The target is a bacterial DUF4124 domain-containing protein.

Target sequence: MRYLSLLFFGAFSAQATVYKCDTNGVVEFSQFPCADNAEALDMRPVGTALSGTPGEFRQQVDAVKRRSRFVEFQIAKLEQERTQAVDELKSEQYKLRRSFPRAEELTAIAQKIERTEQRYAERISTERATLRGLQAQVVTLERQYAQTSN

Starting minibinder sequence: SFEDKFLAVATPAVEIIGKYGKESKTVKNVNRSLFKELIKVDKGKSTFKKLKKVVKRSISSIKKGKVKSKKKILSLLKKMLKVLS

Backbone model:
């Protein structure tokens, strides 16, 4: 995907280096060299008391904010998909009600609507938790930069 | 870059659906068309030029419709258009 929702796994606050390992076609990110072909990534740990120049701090914060905006887009995408799927099912339900339906047909369409709404609610809740984590990272970075800069 | 431009245009659309998405049928229809095209651009199945046309049509639809938050929604749509210019 052109926008990777997870540009990099793990902001390891205690680590300066994250390794990308490819074992049998499975990619893993680790704080340790997890394979002979481990690729060291230049990632700045979230929450590190050390800060570089103001430009480096701004780059760190901007990267987390960019991830946050992408997650916000993903949430909005899921909300639009939910609305469309539910509206389509409600249109089917309306047509069914006008065509002398059996009781089990009415129950089945109502259950399908409820399951559809619940499935989207679960996916959206997961993305909102990710967003809260990213927002907390920004707060942590800004607090730590203020402490080291003063 | 493509990613920075995409997020710059997508962010106002996210605000429209989040703050005004239930306001009226007109706003719901605008959101549907905006997000349909945004998703295509994200997947590489459309262009910023095609998205610009959708934004222009959306501005027209908001101006013509009975929309409670017309000024605020138009401001957000014009931000999208500016990025796409």
């Amino acid at each position: 995907m052109r926008y990777l929702s997870l540009l990099f796994f793990g902001a390891f606050s205690a680590q300066a280096t994250v390794y990308k390992c490819d074992t049998n076609g499975v990619v893993e990110f680790s704080q340790f060299p997890c394979a002979d072909n481990a690729e060291a990534l230049d990632m700045r740990p979230v929450g590190t008391a050390l800060s570089g120049t103001p430009g480096e701090f701004r780059q760190q914060v901007d990267a987390v904010k960019r991830r946050s905006r992408f997650v916000e887009f993903q949430i909005a995408k899921l909300e639009q998909e939910r609305t469309q799927a539910v509206d389509e099912l409600k249109s089917e339900q309306y047509k069914l009600r006008r065509s002398f339906p059996r009781a089990e047909e009415l129950t089945a369409i109502a259950q399908k609507i409820e399951r559809t709404e619940q499935r989207y609610a679960e996916r959206i809740s997961t993305e909102r938790a990710t967003l809260r984590g990213l927002q907390a990272q920004v707060v942590t970075l800004e607090r730590q930069y203020a402490q080291t800069s003063n | 870059s493509f990613e920075d431009k995409f997020l710059a245009v997508a962010t106002p659309a996210v605000e429209i659906i989040g703050k005004y998405g239930k306001e009226s049928k007109t706003v719901k229809n605008v959101n549907r068309s905006l997000f349909k095209e945004l998703i295509k651009v994200d997947k590489g199945k459309s262009t910023f030029k095609k998205l610009k046309k959708v934004v222009k049509r959306s501005i027209s639809s908001i101006k013509k419709g009975k929309v409670k938050s017309k000024k605020k929604i138009l401001s957000l749509l014009k931000k999208m258009l500016k990025v796409l210019s």

All structures and effects described here come from a structural model and have not been verified by experiment.

The first mutant carries F6W and is compared with the starting design, which serves as the reference until a mutant improves on it. Phe6, in the binder's first helix, rests against target Phe73. Computed binding goes down sharply, and the model can no longer place the binder reliably. Tryptophan is also aromatic, but its larger double ring probably does not fit the space beside Phe73.

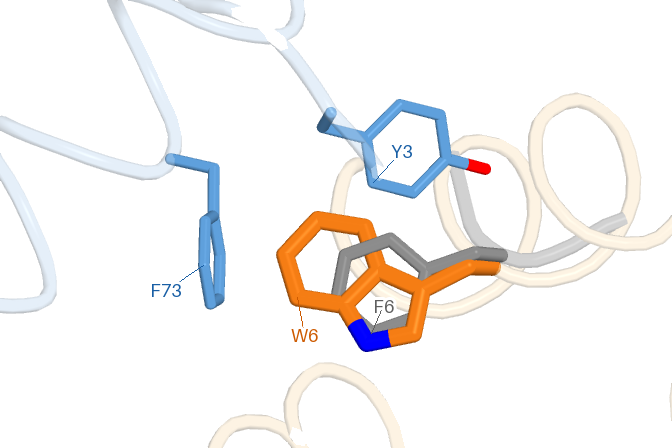
F6W overlaid on the reference pose near target Tyr3 and Phe73, with the old side chain in gray, the new one in orange and target residues in blue. The close-ups each come from a single predicted structure, whose polar contacts are dashed; the text counts only contacts that most of the models share.

F2R replaces binder Phe2, which lies against target Arg2 from the start of the first helix. The substitution is predicted to be neutral. The new arginine finds no lasting partner, while binder Asp4 gains a salt bridge to target Arg66. The phenyl ring's contact appears dispensable, and the reference is unchanged.

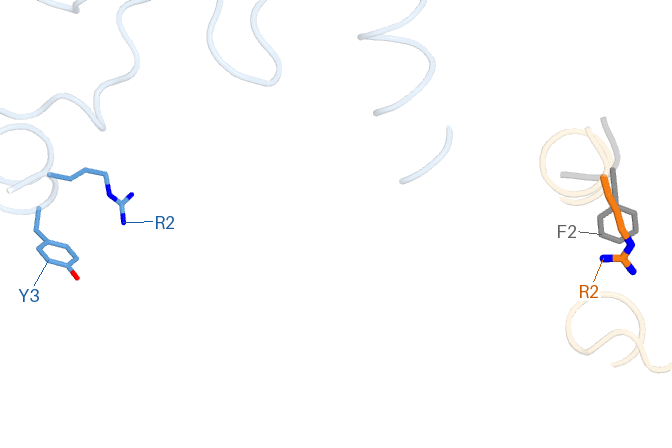
F2R, shown with target Arg2 and Tyr3.

At the same position, F2Y adds a hydroxyl to the ring that meets target Arg2. Computed binding stays about level. The tyrosine makes no persistent contact with the target, which again suggests that little depends on this side chain.

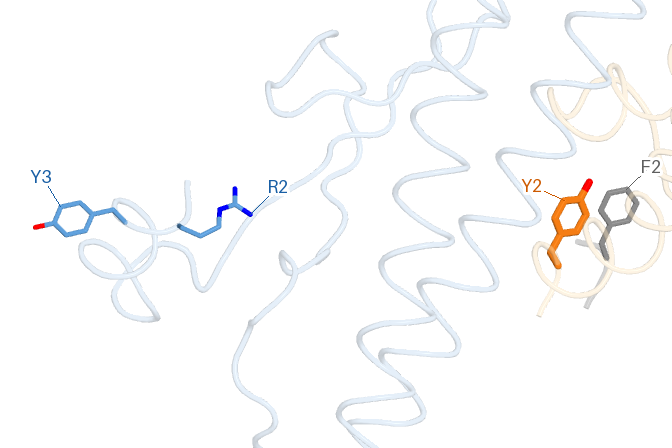
F2Y beside target Arg2 and Tyr3.

E3L puts a hydrophobic residue in place of binder Glu3, a first-helix residue with no consistent target partner. This is predicted to be strongly deleterious, leaving the binding mode uncertain. The contacts do not explain the result. A negative charge near a helix's N-terminus often stabilizes it, and could also complement the target's arginines, so the glutamate may act indirectly.

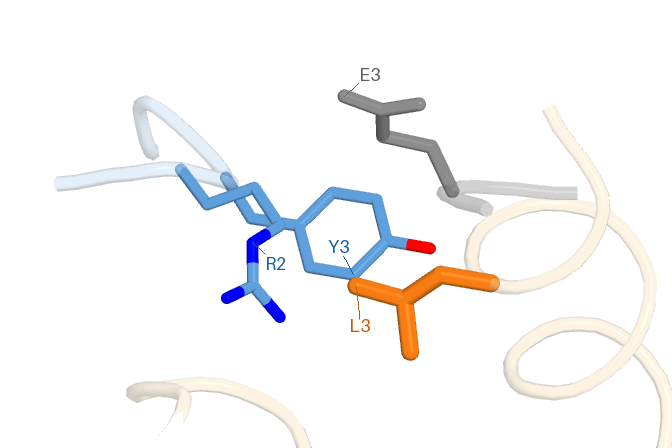
E3L superimposed on the reference pose, with target Arg2 and Tyr3.

The A10D mutant introduces a carboxylate where binder Ala10, in the first helix, sits against target Phe73. Computed binding drops steeply, and no dependable complex emerges. An aspartate pressed against a phenyl ring would give up water without finding a polar partner, so this spot likely needs a small, nonpolar side chain.

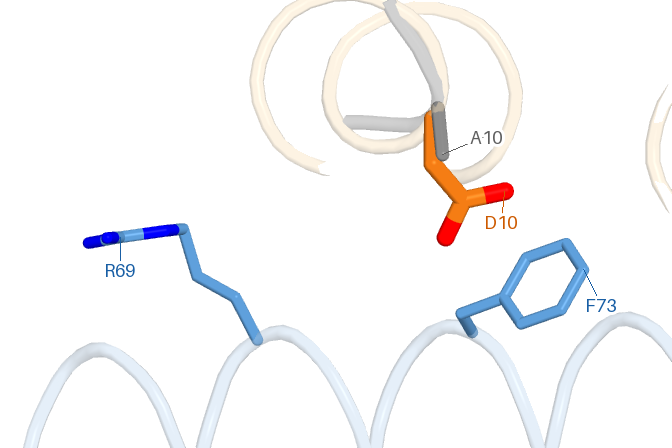
A10D overlaid on the reference pose, with target Arg69 and Phe73.

E3P returns to binder Glu3, which has no regular contact with the target. The predicted effect is strongly deleterious, and the binder's placement becomes unreliable. Proline restricts the backbone, but since leucine fares similarly, loss of the glutamate itself is the simpler inference.

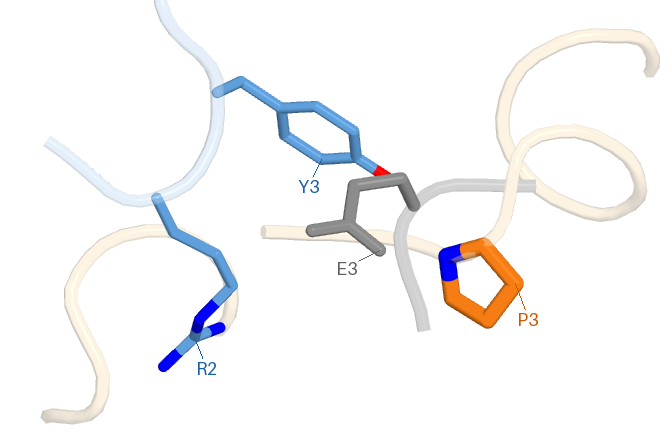
E3P superimposed on the reference pose near target Arg2 and Tyr3.

In the binder's second helix, I39V trims one carbon from Ile39, which leans on target Lys77. Computed binding goes up, and this mutant becomes the reference. Val39 keeps the contact with Lys77, and binder Arg32 now lies against target Gln84. The smaller side chain may let the helix settle more comfortably along the target, though the contacts show only a small difference.

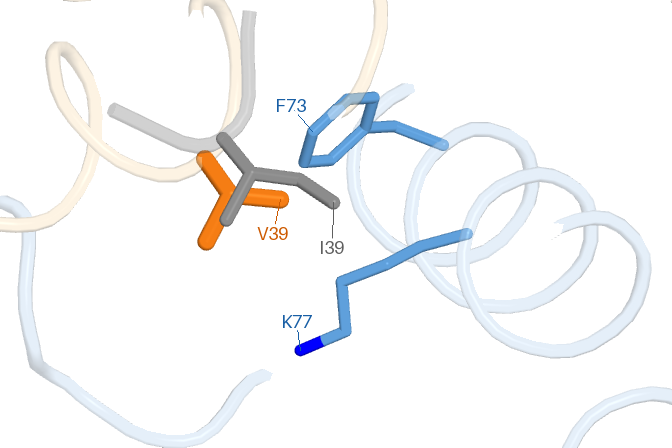
I39V with target Phe73 and Lys77.

L7V shortens binder Leu7, which nestles among target Arg66, Arg69 and Phe70 from the first helix. The substitution is predicted to be highly deleterious, with no trustworthy arrangement of the two chains. Valine is still hydrophobic, but it probably cannot reach as far toward the phenyl ring and the arginines' aliphatic stems, and it is less suited to a helix.

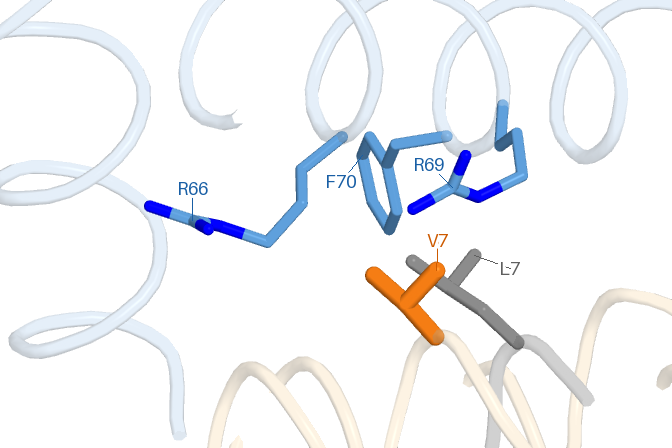
L7V among target Arg66, Arg69 and Phe70.

L7N places an amide of roughly leucine's size in that same spot, where binder Leu7 meets target Arg66, Arg69 and Phe70. Computed binding falls a long way, and the model again fails to settle on a complex. Taken with the valine mutant, this suggests that the position needs both leucine's reach and its nonpolar surface.

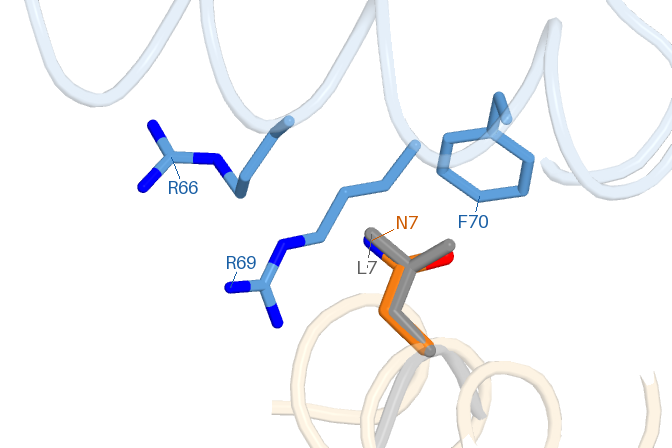
L7N overlaid on the reference pose, with target Arg66, Arg69 and Phe70.

D42E lengthens binder Asp42, a second-helix residue that only grazes target Phe70, Phe73 and Gln74. The change is predicted to be beneficial, and the reference now carries both I39V and D42E. Glu42 lies against target Phe70 and hydrogen-bonds to target Ser30. The binder also shifts: its Phe2 meets target Gln31, and its Glu3 touches target Phe32 and forms a salt bridge with target Arg66. The extra methylene probably supplies reach and some nonpolar surface, although the shift may contribute as well.

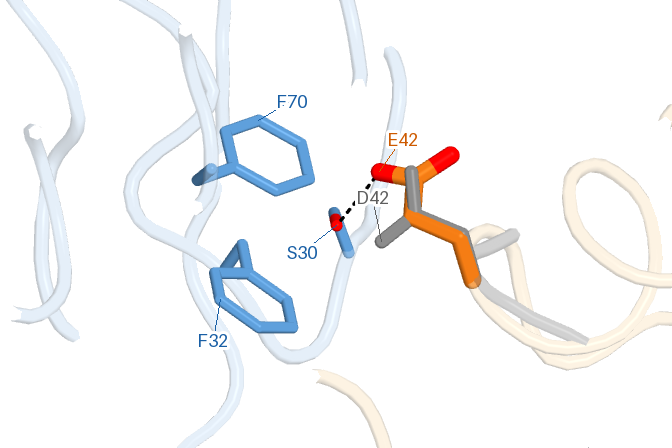
D42E with target Ser30, Phe32 and Phe70, the earlier binder being laid onto the new pose.

F35A removes the ring of binder Phe35, which extends from the second helix across target Phe73, Ala76, Lys77 and Gln80. Computed binding goes down drastically, and the binder has no well-defined position. A methyl group cannot cover this broad patch, so the substitution likely leaves a hollow in the middle of the interface.

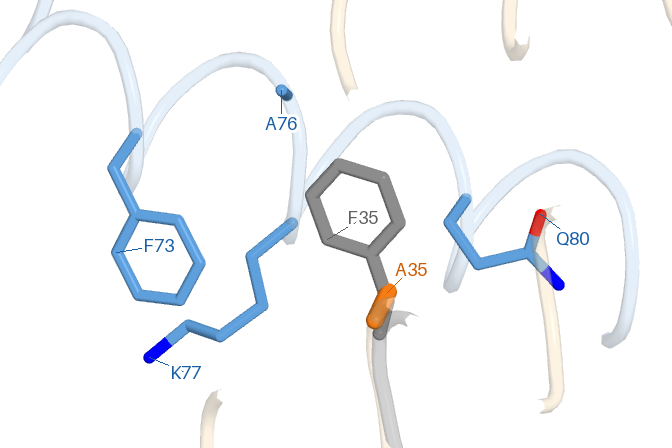
F35A superimposed on the reference pose, with target Phe73, Ala76, Lys77 and Gln80.

One helical turn away, R32A truncates binder Arg32, which rests on target Gln84. The predicted effect is neutral, so the reference stays. Ala32 merely brushes target Gln80, and a salt bridge between binder Lys43 and target Glu28 disappears. Neither that pair nor the arginine's contact seems to carry much weight.

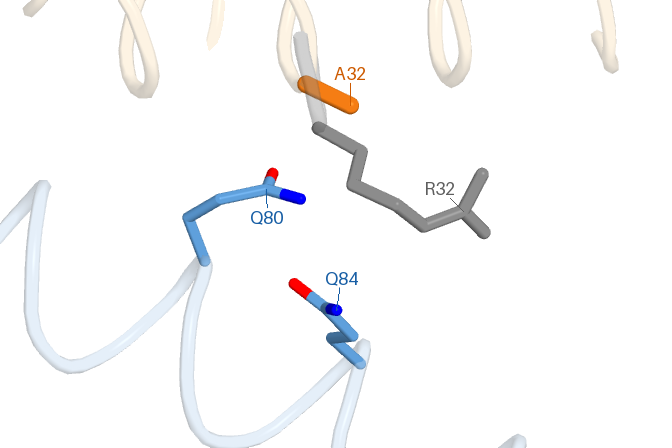
R32A near target Gln80 and Gln84.

The F6M mutant has a flexible chain in place of binder Phe6, which in the current reference touches target Phe32 as well as Phe73. Computed binding goes down. Met6 keeps Phe73 but misses Phe32. Binder Phe2, Glu3 and Glu42 lose their respective links to target Gln31, Arg66 and Ser30, though binder Ala10 gains contact with target Phe73 and Glu42 pairs with target Lys77. With tryptophan apparently too bulky, a single flat ring seems the best fit among these aromatic neighbors.

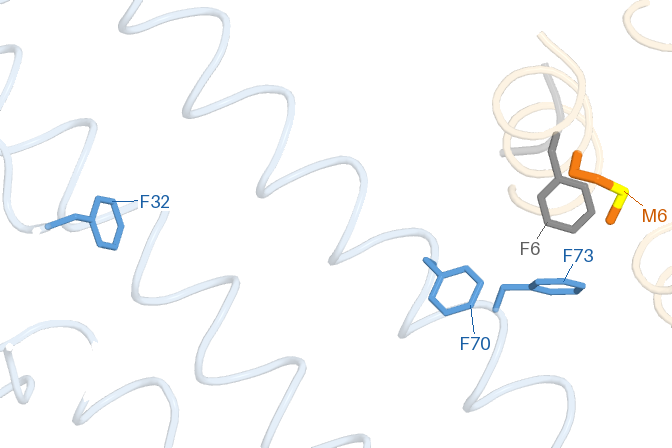
F6M with target Phe32, Phe70 and Phe73.

F35Y adds a hydroxyl to binder Phe35, the ring that spans target Phe73, Ala76, Lys77 and Gln80. This is predicted to be deleterious, though less so than alanine. Tyr35 keeps Lys77 and Gln80 but trades Phe73 and Ala76 for target Glu81. Binder Ile17, Arg32 and Glu42 also part from target Glu79, Gln84 and Ser30, respectively. The hydroxyl probably draws the ring toward more polar surroundings and off the hydrophobic patch.

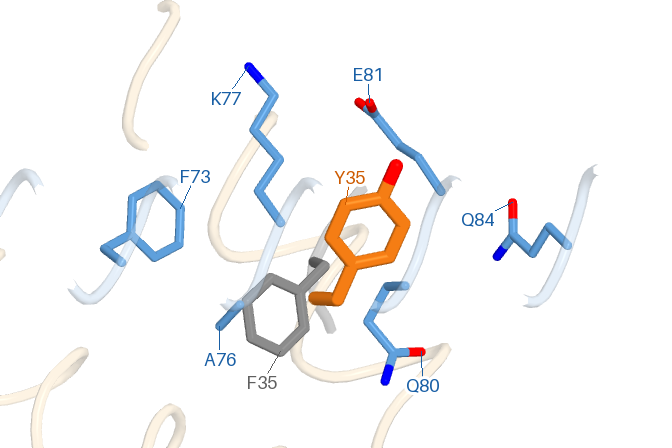
F35Y with target Phe73, Ala76, Lys77, Gln80, Glu81 and Gln84.

N31D gives a negative charge to binder Asn31, which makes only glancing contact with target Gln80 from the second helix. Computed binding declines. Asp31 touches Gln80 just as lightly, and the differences lie elsewhere. Binder Glu42 gains a hydrogen bond to target Gln74 and a salt bridge to target Lys77, while binder Phe2, Leu7 and Ile17 lose target Gln31, Phe32 and Glu79, respectively. Repulsion from the target's acidic residues around Gln80 is possible, but the contacts do not establish a cause.

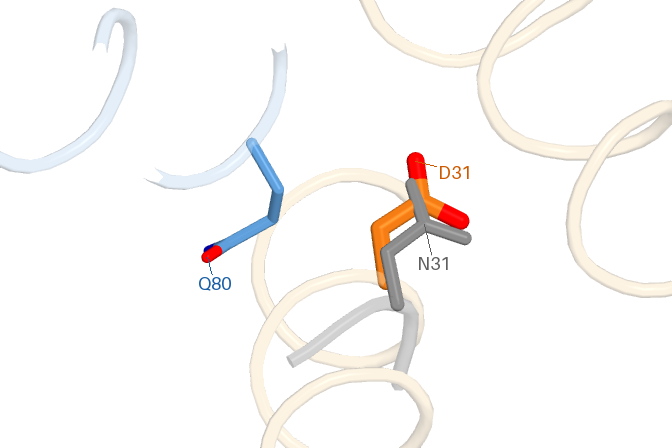
N31D beside target Gln80.

I17K replaces binder Ile17, which lies against target Ala76, Glu79 and Gln80 from the first helix. The substitution is predicted to be neutral and is not carried forward. Lys17 keeps those neighbors and adds a hydrogen bond to Gln80. The binder shifts, bringing its Ala10 onto target Phe73 and its Glu42 to target Gln74 and Lys77. It also loses the salt bridge from its Lys28 to target Asp87, along with the contacts of its Phe2 and Arg32 with target Gln31 and Gln84. The gains and losses may roughly cancel.

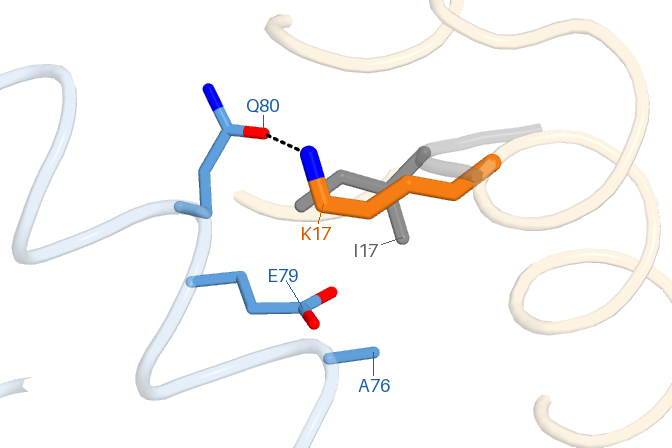
I17K with target Ala76, Glu79 and Gln80.

I17H puts an imidazole where binder Ile17 meets target Ala76, Glu79 and Gln80. Computed binding rises, and the mutant becomes the reference, retaining I39V and D42E. His17 rests on Ala76 and Gln80 and hydrogen-bonds to both Glu79 and Gln80. Binder Glu42 exchanges target Ser30 for Gln74 and Lys77, and binder Phe2 and Leu7 let go of target Gln31 and Phe32. Glu42 gains the same partners in N31D and I17K without a net benefit, so the likelier explanation is the histidine itself, a compact ring that adds a bond to Glu79 that lysine does not make.

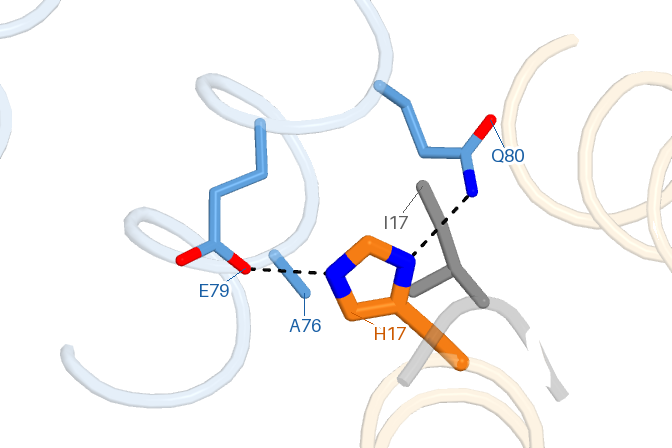
I17H with target Ala76, Glu79 and Gln80.

R32K swaps one basic residue for another at binder Arg32, which in this reference forms a salt bridge with target Asp87. Computed binding is essentially unchanged, and the arginine is kept. Lys32 lies against target Gln84 instead of pairing with Asp87. As with alanine, the position appears tolerant, probably because it sits at the exposed edge of the interface.

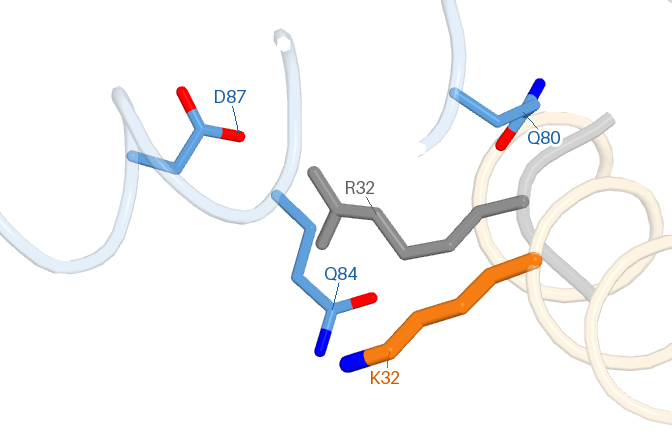
R32K near target Gln80, Gln84 and Asp87.

F35S puts a small polar residue in place of binder Phe35, which covers target Phe73, Ala76, Lys77 and Gln80. The prediction is strongly deleterious, with no credible placement of the binder. Like alanine, serine would leave the patch uncovered. Together with the milder loss for tyrosine, this points to a need for a large side chain that is also wholly nonpolar.

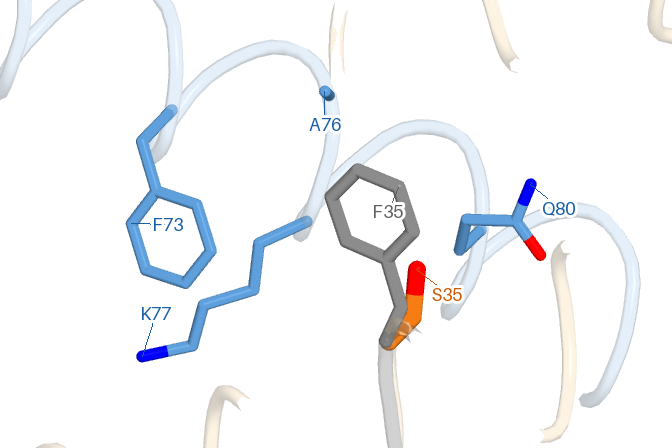
F35S overlaid on the reference pose, with target Phe73, Ala76, Lys77 and Gln80.

The best design overall combines I39V, D42E and I17H. Its computed binding is far above that of the starting design, and its interface is modelled with confidence.

Final sequence: SFEDKFLAVATPAVEIHGKYGKESKTVKNVNRSLFKELVKVEKGKSTFKKLKKVVKRSISSIKKGKVKSKKKILSLLKKMLKVLS

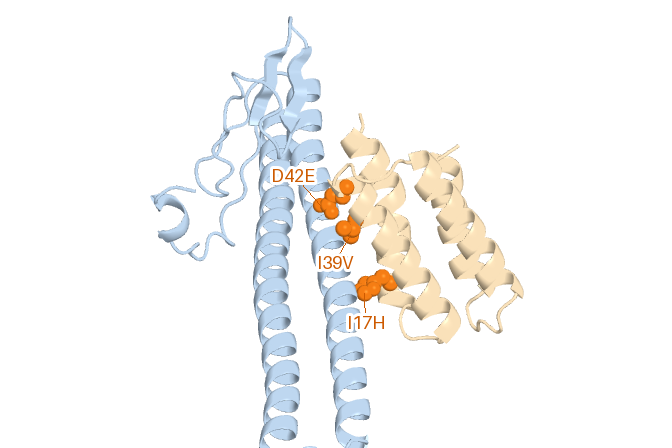
The final complex, with the target in pale blue, the binder in pale orange and the side chains that differ from the start as orange spheres.

The predictions favor a binder that lays two helices along the target's helical surface from Arg66 to Asp87 and surrounds target Phe73 with nonpolar side chains. Binder Phe6, Ala10, Val14, Phe35 and Leu38 all meet that ring, although Val14 and Leu38 are untested. Phenylalanine is preferred at binder positions 6 and 35, and leucine at position 7, against target Arg66, Arg69 and Phe70. Alanine suits position 10, and valine does better than isoleucine at position 39, beside target Lys77.

Around this core, the model favors polar side chains that both lie against the target and bond to it: histidine at binder position 17 for target Glu79 and Gln80, and glutamate at position 42 for target Phe70, Gln74 and Lys77. Binder Asp4 pairs with target Arg66, and binder Lys28 and Arg32 with target Asp87, but positions 2 and 32 accept the substitutions tried with little predicted effect. The changes to avoid are shrinking or enlarging the core phenylalanines, shortening Leu7, and putting polar groups at binder positions 7, 10 or 35. The predictions also favor keeping binder Glu3 and Asn31, even though their direct contacts do not reveal why.